# Side-chain replacements in a nanobody modelled against a DUF4404 family protein

The target was a DUF4404 family protein from Oceanospirillaceae, or possibly one domain of it: MPKQTLKNALSELKESIESDDLKDTTQVEDLAERIEHQLEYKDVSDWDEDLITELEQQVIEFEEQHPMISGALKSIVNALQSIGV

The starting binder was a nanobody (VHH) of 117 residues: QVQLQESGGGLVQAGGSLRLSCKASGITVSSYPMTWYRQAPGKERELVALIFRLGYTETVDSVKGRFTISRDNVQNTVYLEMNNLKPEDTAVYYCNAERRFKGLDYWGQGTQVTVSS

Structure prediction before any mutation:
């Protein structure tokens, strides 16, 4: 179930990005795509330990002007922590 | 019109090396995560290696240490360096450019790699 919670949070992020007029989504999309590839191809023990730190930086970046994106990123952080990242 | 054109495949002896190229037109390779897939006869297409827009790379465990993906933004080309090739690497190799968050997905026609024992 924790992996499904992470997949749901990634989908929420996609919807938030699609509904937002944010012009530069490169870093958020790349982080999300890296997480998706780790879900598909790696054991949790091999996942990049820096992902939570990188995600938390993006939460702060988007917090004031893009609260839907920031909220979806927090959900991803919570899901990663529940998996043990 | 977006086109991805693979080249560099061929017949090689086990232990040998090849470099595949994926030349893009109609898109800029630095604007897409670029992925190499392969498909052996009767098997599903499988991911081999990818390079993200910011330059991070991933390779699957079965080719880790043997294959390296890289990108040349000036020539608008992605490469797969394949070393210490094994018969189980025999497949058609495809280049893919996909932006999942934008619903964009482009594929090349593939290049055959055959590794003889």
């Amino acid at each position: 179930m924790p992996k499904q919670t992470l997949k749901n949070a990634l989908s929420e992020l996609k919807e938030s990005i699609e509904s937002d007029d944010l012009k530069d989504t490169t870093q958020v999309e790349d982080l999300a795509e890296r997480i998706e590839h780790q879900l598909e191809y790696k054991d949790v023990s091999d996942w990049d330990e820096d992902l939570i730190t990188e995600l938390e930086q993006q939460v702060i970046e988007f917090e004031e002007q893009h609260p839907m994106i920031s909220g979806a990123l927090k959900s991803i952080v919570n899901a990663l922590q529940s998996i043990g990242v | 019109q977006v086109q991805l054109q693979e080249s560099g495949g061929g017949l090689v002896q086990a232990g040998g090396s090849l470099r595949l190229s994926c030349k893009a037109s109609g898109i800029t390779v630095s604007s897409y995560p670029m992925t190499w897939y392969r498909q052996a006869p009767g098997k599903e297409r499988e991911l081999v290696a990818l390079i993200f827009r910011l330059g991070y790379t991933e390779t699957v465990d079965s080719v880790k240490g043997r294959f390296t993906i890289s990108r040349d933004n000036v020539q608008n080309t992605v490469y797969l360096e394949m070393n210490n090739l094994k018969p189980e690497d025999t497949a058609v190799y495809y280049c893919n450019a996909e932006r999942r968050f934008k619903g964009l997905d482009y594929w090349g026609q593939g290049t055959q790699v055959t590794v003889s024992s």

Residues are numbered sequentially along each chain, without an antibody numbering scheme. All structures, and every gain or loss in binding, came from computation and were not checked by experiment.

The site was largely helical. In the starting model, the nanobody's CDR2 lay along the target from T26 to K42, a stretch containing the acidic E29, D30, E33 and E36. Framework residue L47 rested on target Y41, while CDR3 reached from E29 and E36 across to L13, K14 and I17. Each round made one replacement in the best design so far and was judged against that design.

## The CDR loops along the acidic helix

In round 1, the predicted effect of R100M in CDR3 was neutral, and the starting design was retained. The arginine had formed a salt bridge with target E36 and a backbone hydrogen bond to K14, whereas methionine packed against E33 and E36. Elsewhere, binder P33 gained contact with target E33, and binder R53 lost its contacts with T26 and D30. The new packing may have offset the lost polar interactions.

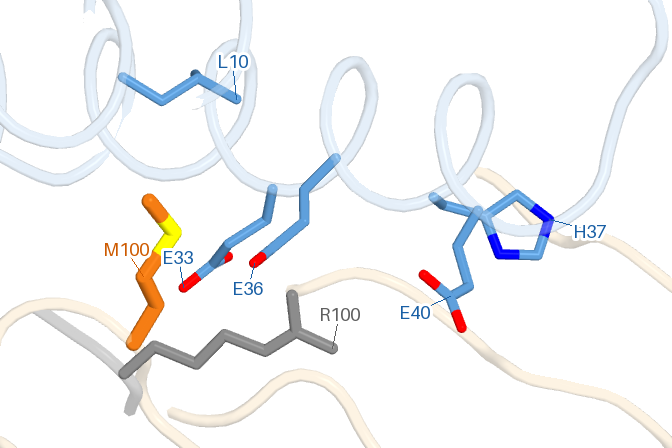
R100M, with the old side chain in gray, the new one in orange, and target residues including E33, E36 and E40 in blue. The close-ups each come from a single predicted structure, whose polar contacts are dashed; the description keeps to bonds found in a majority of the models.

Round 2 tested Y56L in CDR2, again with a neutral predicted effect. The tyrosine had lain against target R34, but leucine found no lasting partner. Binder F101 picked up contact with E36, while L54 lost its packing on Q27 and D30 and R100 its bond to K14. The ring's contact with R34 apparently contributed little, and the replacement was not kept.

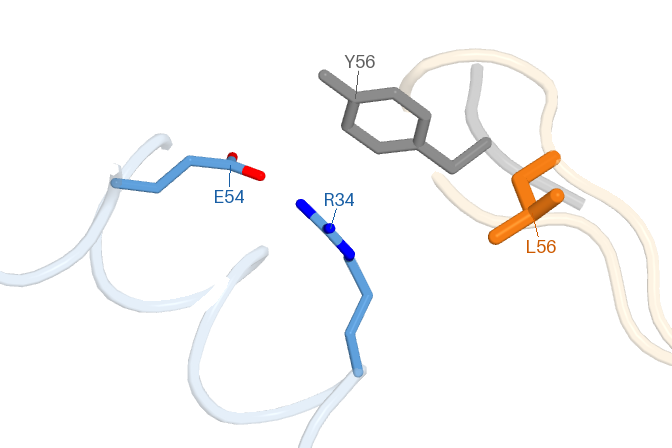
Y56L beside target R34 and E54.

R53Q, in round 3, had a large positive predicted effect and was carried forward. This CDR2 arginine had packed on target T26 and E29 and formed salt bridges with E29 and D30. Glutamine packed on T26 and D30 and made a backbone hydrogen bond to D30. Binder P33 and R100 both settled against E33, with R100 shifting its backbone hydrogen bond there from K14.

Giving up salt bridges to an acidic surface might seem costly, but exposed ion pairs must compete with water, and binder R99 already paired with E29. The shorter, neutral side chain may have let the loops sit better on the helix.

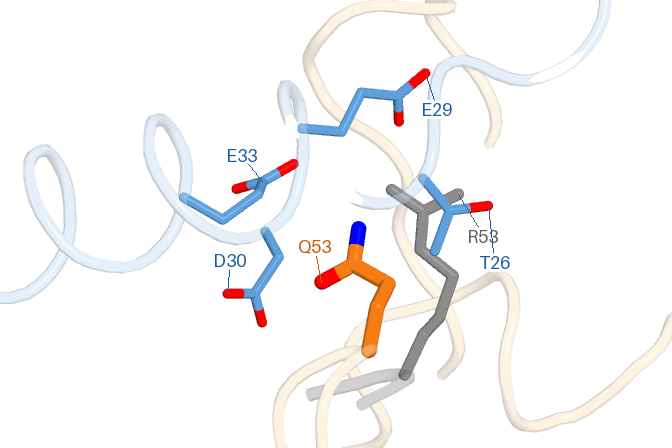
R53Q among target T26, E29, D30 and E33.

For L50G in round 4, the predicted effect was strongly negative, and it was discarded. The CDR2 leucine had packed against target H37; with glycine, the complex could not be modelled with confidence. Glycine removes the side chain and frees the backbone, so either a gap beside H37 or a less stable CDR2 could have been responsible.

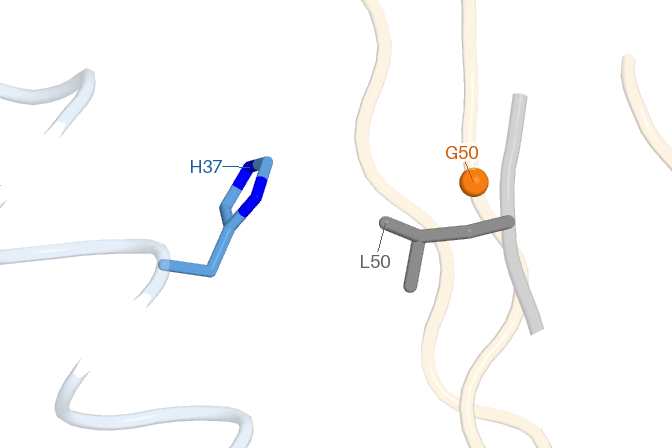
L50G next to target H37.

Round 5 introduced R99I in CDR3, and the predicted effect was strongly negative. Arginine had provided a hydrogen bond to target T25 and a salt bridge with E29. Isoleucine, which can form neither, only grazed E33. Binder R100 also lost its salt bridge with E36, and F101 its packing on E33 and E36, suggesting that R99 helped position the whole loop. The arginine stayed.

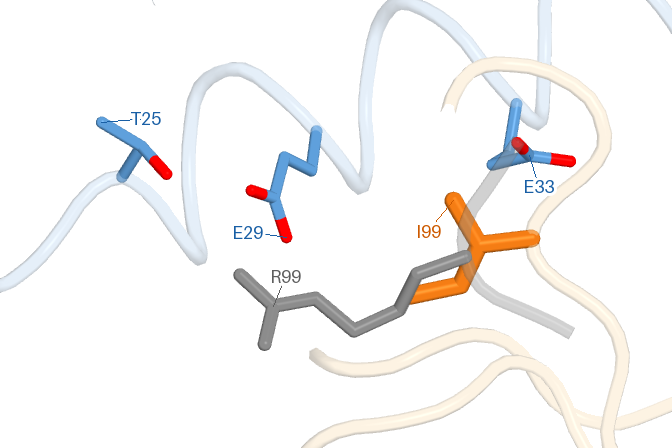
R99I with target T25, E29 and E33.

S31R in CDR1 gave a neutral predicted effect in round 6 and was not adopted. Serine had made no persistent contact with the target, while arginine reached D24 and formed a salt bridge. At the edge of the site, such a pair may barely repay the cost of displacing water and restraining a flexible side chain.

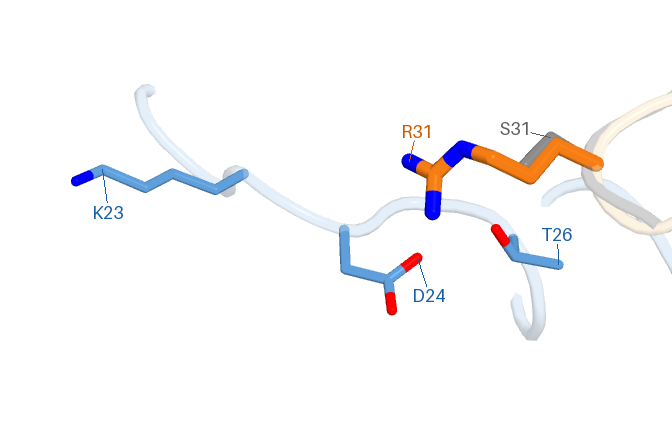
S31R near target K23, D24 and T26.

## CDR3 between the helices

The predicted effect of F101I, in round 7, was negative. Phenylalanine had spanned target L13, K14 and I17 on one side and E29, A32, E33 and E36 on the other, in a pocket formed by nonpolar residues and the carbon stems of charged ones. Isoleucine retained only K14, I17 and E29. Although hydrophobic, it was probably too short and too branched near the backbone to fill this space.

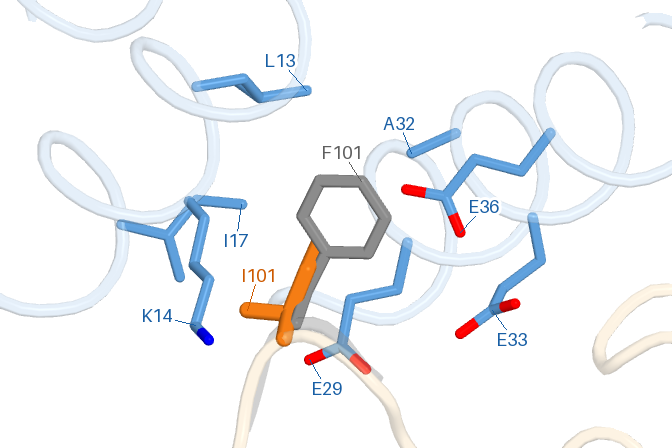
F101I among target L13, K14, I17, E29, A32, E33 and E36.

Round 8 tried F101S, whose predicted effect was strongly negative. No reliable arrangement of the two proteins emerged, so there were no new contacts to compare. A small, polar serine would be expected to leave empty most of the pocket that the ring had occupied.

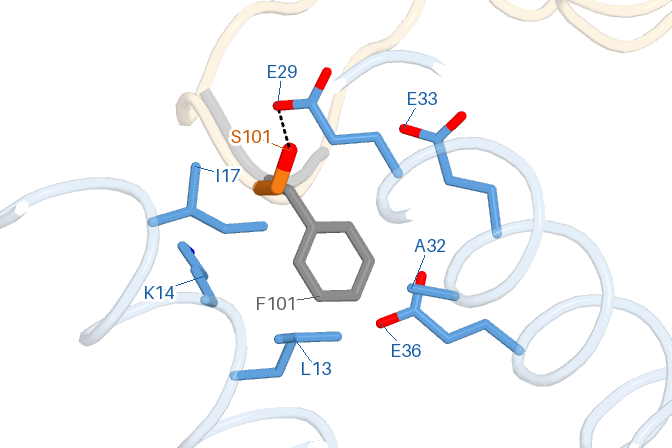
F101S with target L13, I17, A32 and nearby residues.

With F101W in round 9, the predicted effect was also strongly negative. Tryptophan still packed on target L13, K14, I17, A32 and E36, and added a hydrogen bond to E36. However, it no longer contacted E29 or E33, and the neighbouring binder residue R100 lost both its packing and its backbone bond to E33. The larger ring may have levered the loop away from the helix. F101 was retained through these rounds.

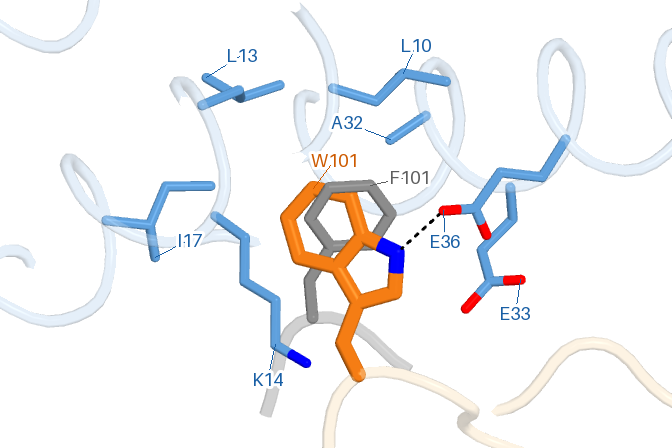
F101W with target L13, K14, I17, A32 and E36.

## The flanks around K42, R34 and E29

E58G, the CDR2 replacement of round 10, produced a large negative predicted effect and was dropped. Glutamate had packed on target H37 and formed a salt bridge with K42, whereas the glycine variant yielded no trustworthy model of the complex. The loss of charge, the loss of packing and the added backbone flexibility could all have contributed.

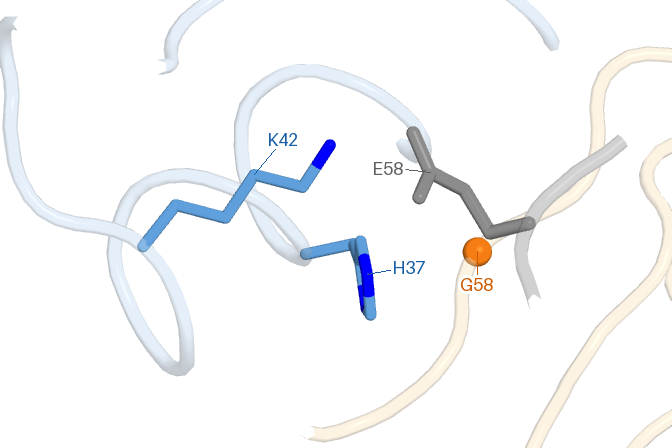
E58G beside target H37 and K42.

In round 11, Y56F was neutral in its predicted effect and was not kept. Phenylalanine lay against target R34 just as tyrosine had. The two differ only by a hydroxyl group, which therefore seemed to add little here.

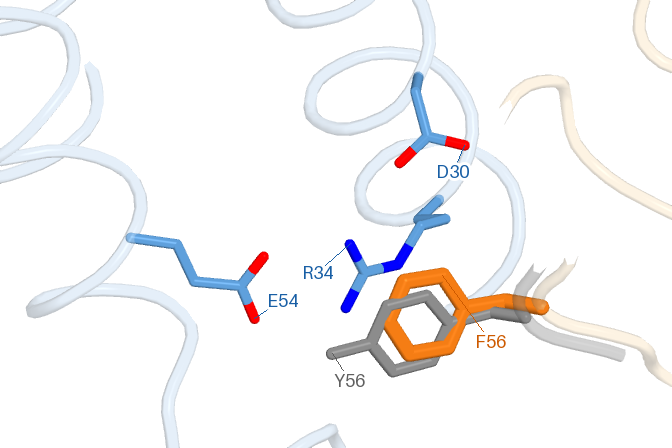
Y56F with target D30, R34 and E54.

Round 12 tested R99K, for which the predicted effect was negative. Lysine preserved the salt bridge with target E29 but not the hydrogen bond to T25. The surroundings shifted too: binder R100 left E33 and gained contacts with E40 and Y41, L54 replaced Q53 against T26, and E58 lost its packing on H37. Keeping the charge was less damaging than introducing isoleucine, but arginine's broad guanidinium group seemed necessary to engage T25 and E29 together, and R99 remained.

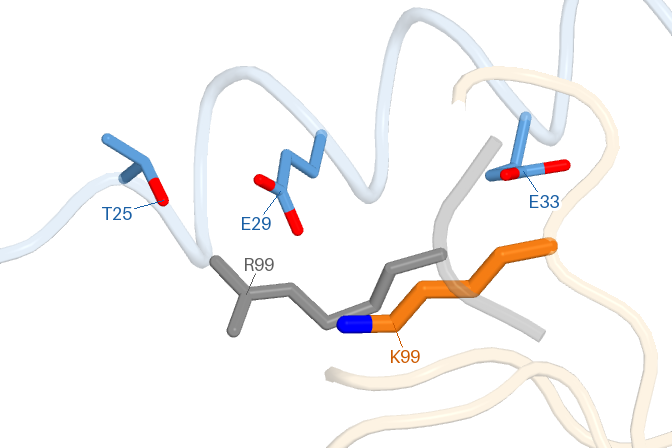
R99K near target T25, E29 and E33.

K102R in CDR3 had a positive predicted effect in round 13 and joined R53Q in the best design so far. Lysine had only brushed target I17, T25 and E29. Arginine packed on I17, donated hydrogen bonds to T25 and the backbone of L22, and formed a salt bridge with E29. As the charge was unchanged, the gain probably came from greater reach and a flat end group able to bond in several directions.

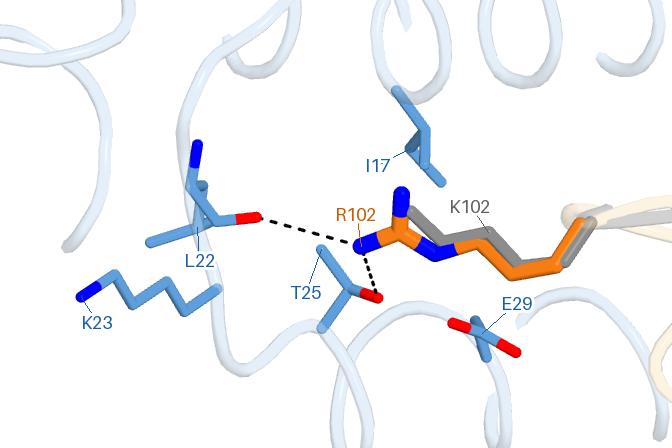
K102R among target I17, L22, K23, T25 and E29.

In round 14, the predicted effect of Y56Q was positive, and it too was carried forward. Like tyrosine, glutamine packed against target R34, but it also formed a hydrogen bond to that residue. An amide oxygen is a good acceptor for arginine. This could explain why glutamine helped where leucine and phenylalanine had made no difference, although those were tested in earlier designs.

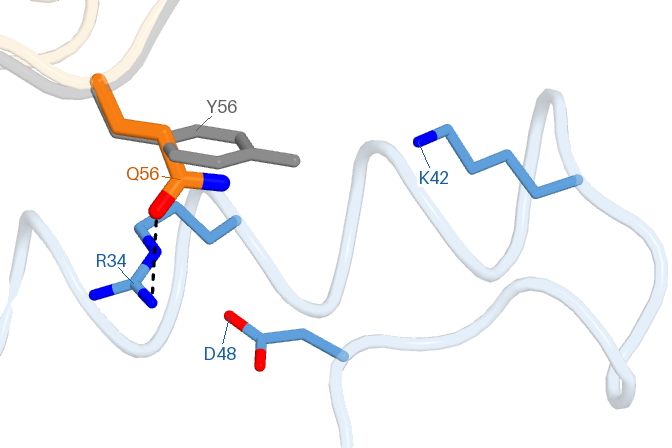
Y56Q with target R34, K42 and D48.

## Packing along the helix from T26 to K42

Round 15 examined F101M, with a neutral predicted effect. Methionine kept the phenylalanine's contacts with target L13, K14, I17, E29 and A32 but not those with L10, E33 and E36, while binder R100 gained packing on E36. Long, unbranched and flexible, methionine may have adapted to the pocket in a way that isoleucine, serine and tryptophan could not. It offered no advantage, so F101 stayed.

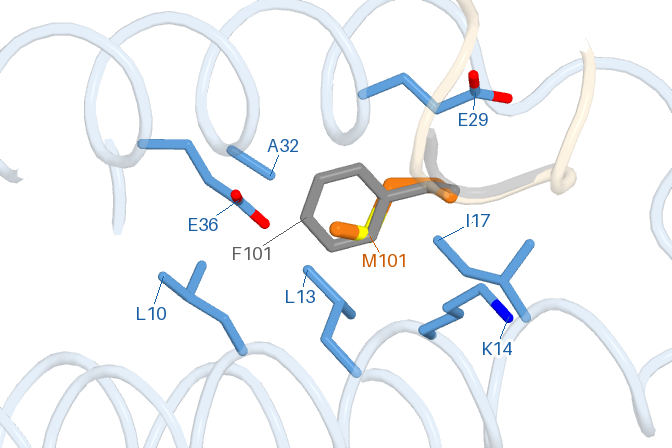
F101M among target L10, L13, K14, I17, E29, A32 and E36.

The predicted effect of P33A in CDR1, tested in round 16, was likewise neutral. Proline had packed on target E33, which alanine scarcely reached. Binder Q53 gained a hydrogen bond to E33, and F101 lost contact with E29. The proline's contact thus appeared minor or readily compensated, and the design was left unchanged.

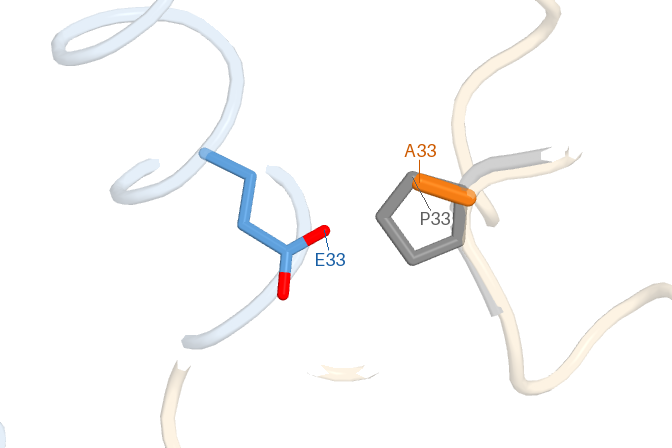
Binder replacement P33A beside target E33.

For E58Y in round 17, the predicted effect was negative, and glutamate was retained. Tyrosine preserved the packing on target H37 but could not replace the salt bridge with K42. Together with the larger loss seen for glycine, this suggested that both the charge and the body of the side chain mattered.

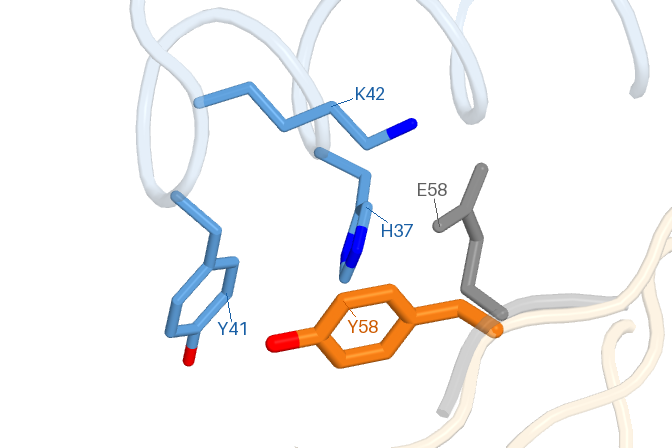
E58Y with target H37, Y41 and K42.

Q53S, in round 18, had a strongly negative predicted effect and was rejected. Glutamine had packed on target T26 and D30 and made a backbone hydrogen bond to D30, whereas serine was left with only marginal contact with either. Removing arginine's charge therefore seemed insufficient to explain the earlier gain: the side chain apparently also needed enough length to lie against the helix.

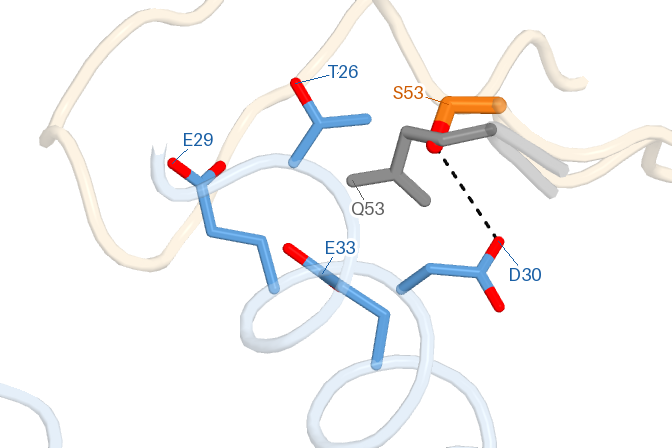
Q53S near target T26, E29, D30 and E33.

## What the target wants from a binder

The best design overall combined R53Q, Y56Q and K102R: QVQLQESGGGLVQAGGSLRLSCKASGITVSSYPMTWYRQAPGKERELVALIFQLGQTETVDSVKGRFTISRDNVQNTVYLEMNNLKPEDTAVYYCNAERRFRGLDYWGQGTQVTVSS

Its interface was modelled with confidence, and its predicted improvement over the starting nanobody was large.

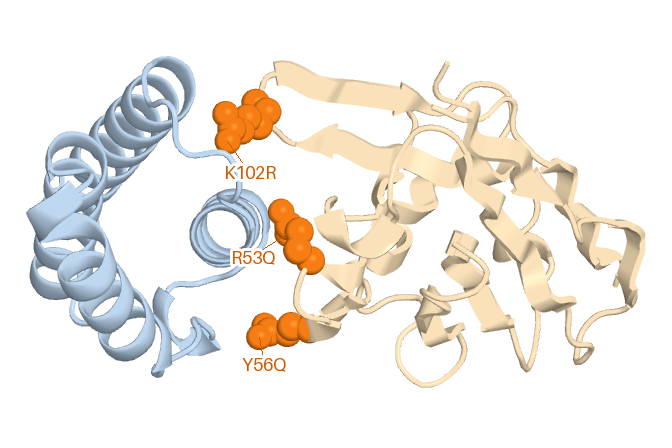
The final complex, with the target in pale blue, the binder in pale orange and the side chains that differ from the start as orange spheres.

In CDR3, the predictions favored a hydrophobic side chain of closely matched size at position 101, either phenylalanine or methionine, in the pocket lined by target L13, I17 and A32. They preferred arginine to lysine at both 99 and 102, where the binder met E29 and the nearby T25.

In CDR2, they favored glutamine at 53 against target T26 and D30, glutamine at 56 as a hydrogen-bonding partner for R34, leucine at 50 against H37, and glutamate at 58 opposite K42. Binder L47, F52 and L54 also contacted the target but were never varied. Positions 31, 33 and 100 each tolerated the one replacement tried.

The predictions argued against glycine at 50 or 58, tyrosine at 58, isoleucine at 99, serine or arginine at 53, and a small, β-branched or oversized residue at 101. Despite the acidity of the site, they did not reward positive charge everywhere, favoring it most clearly where arginine could combine a salt bridge with neighbouring hydrogen bonds.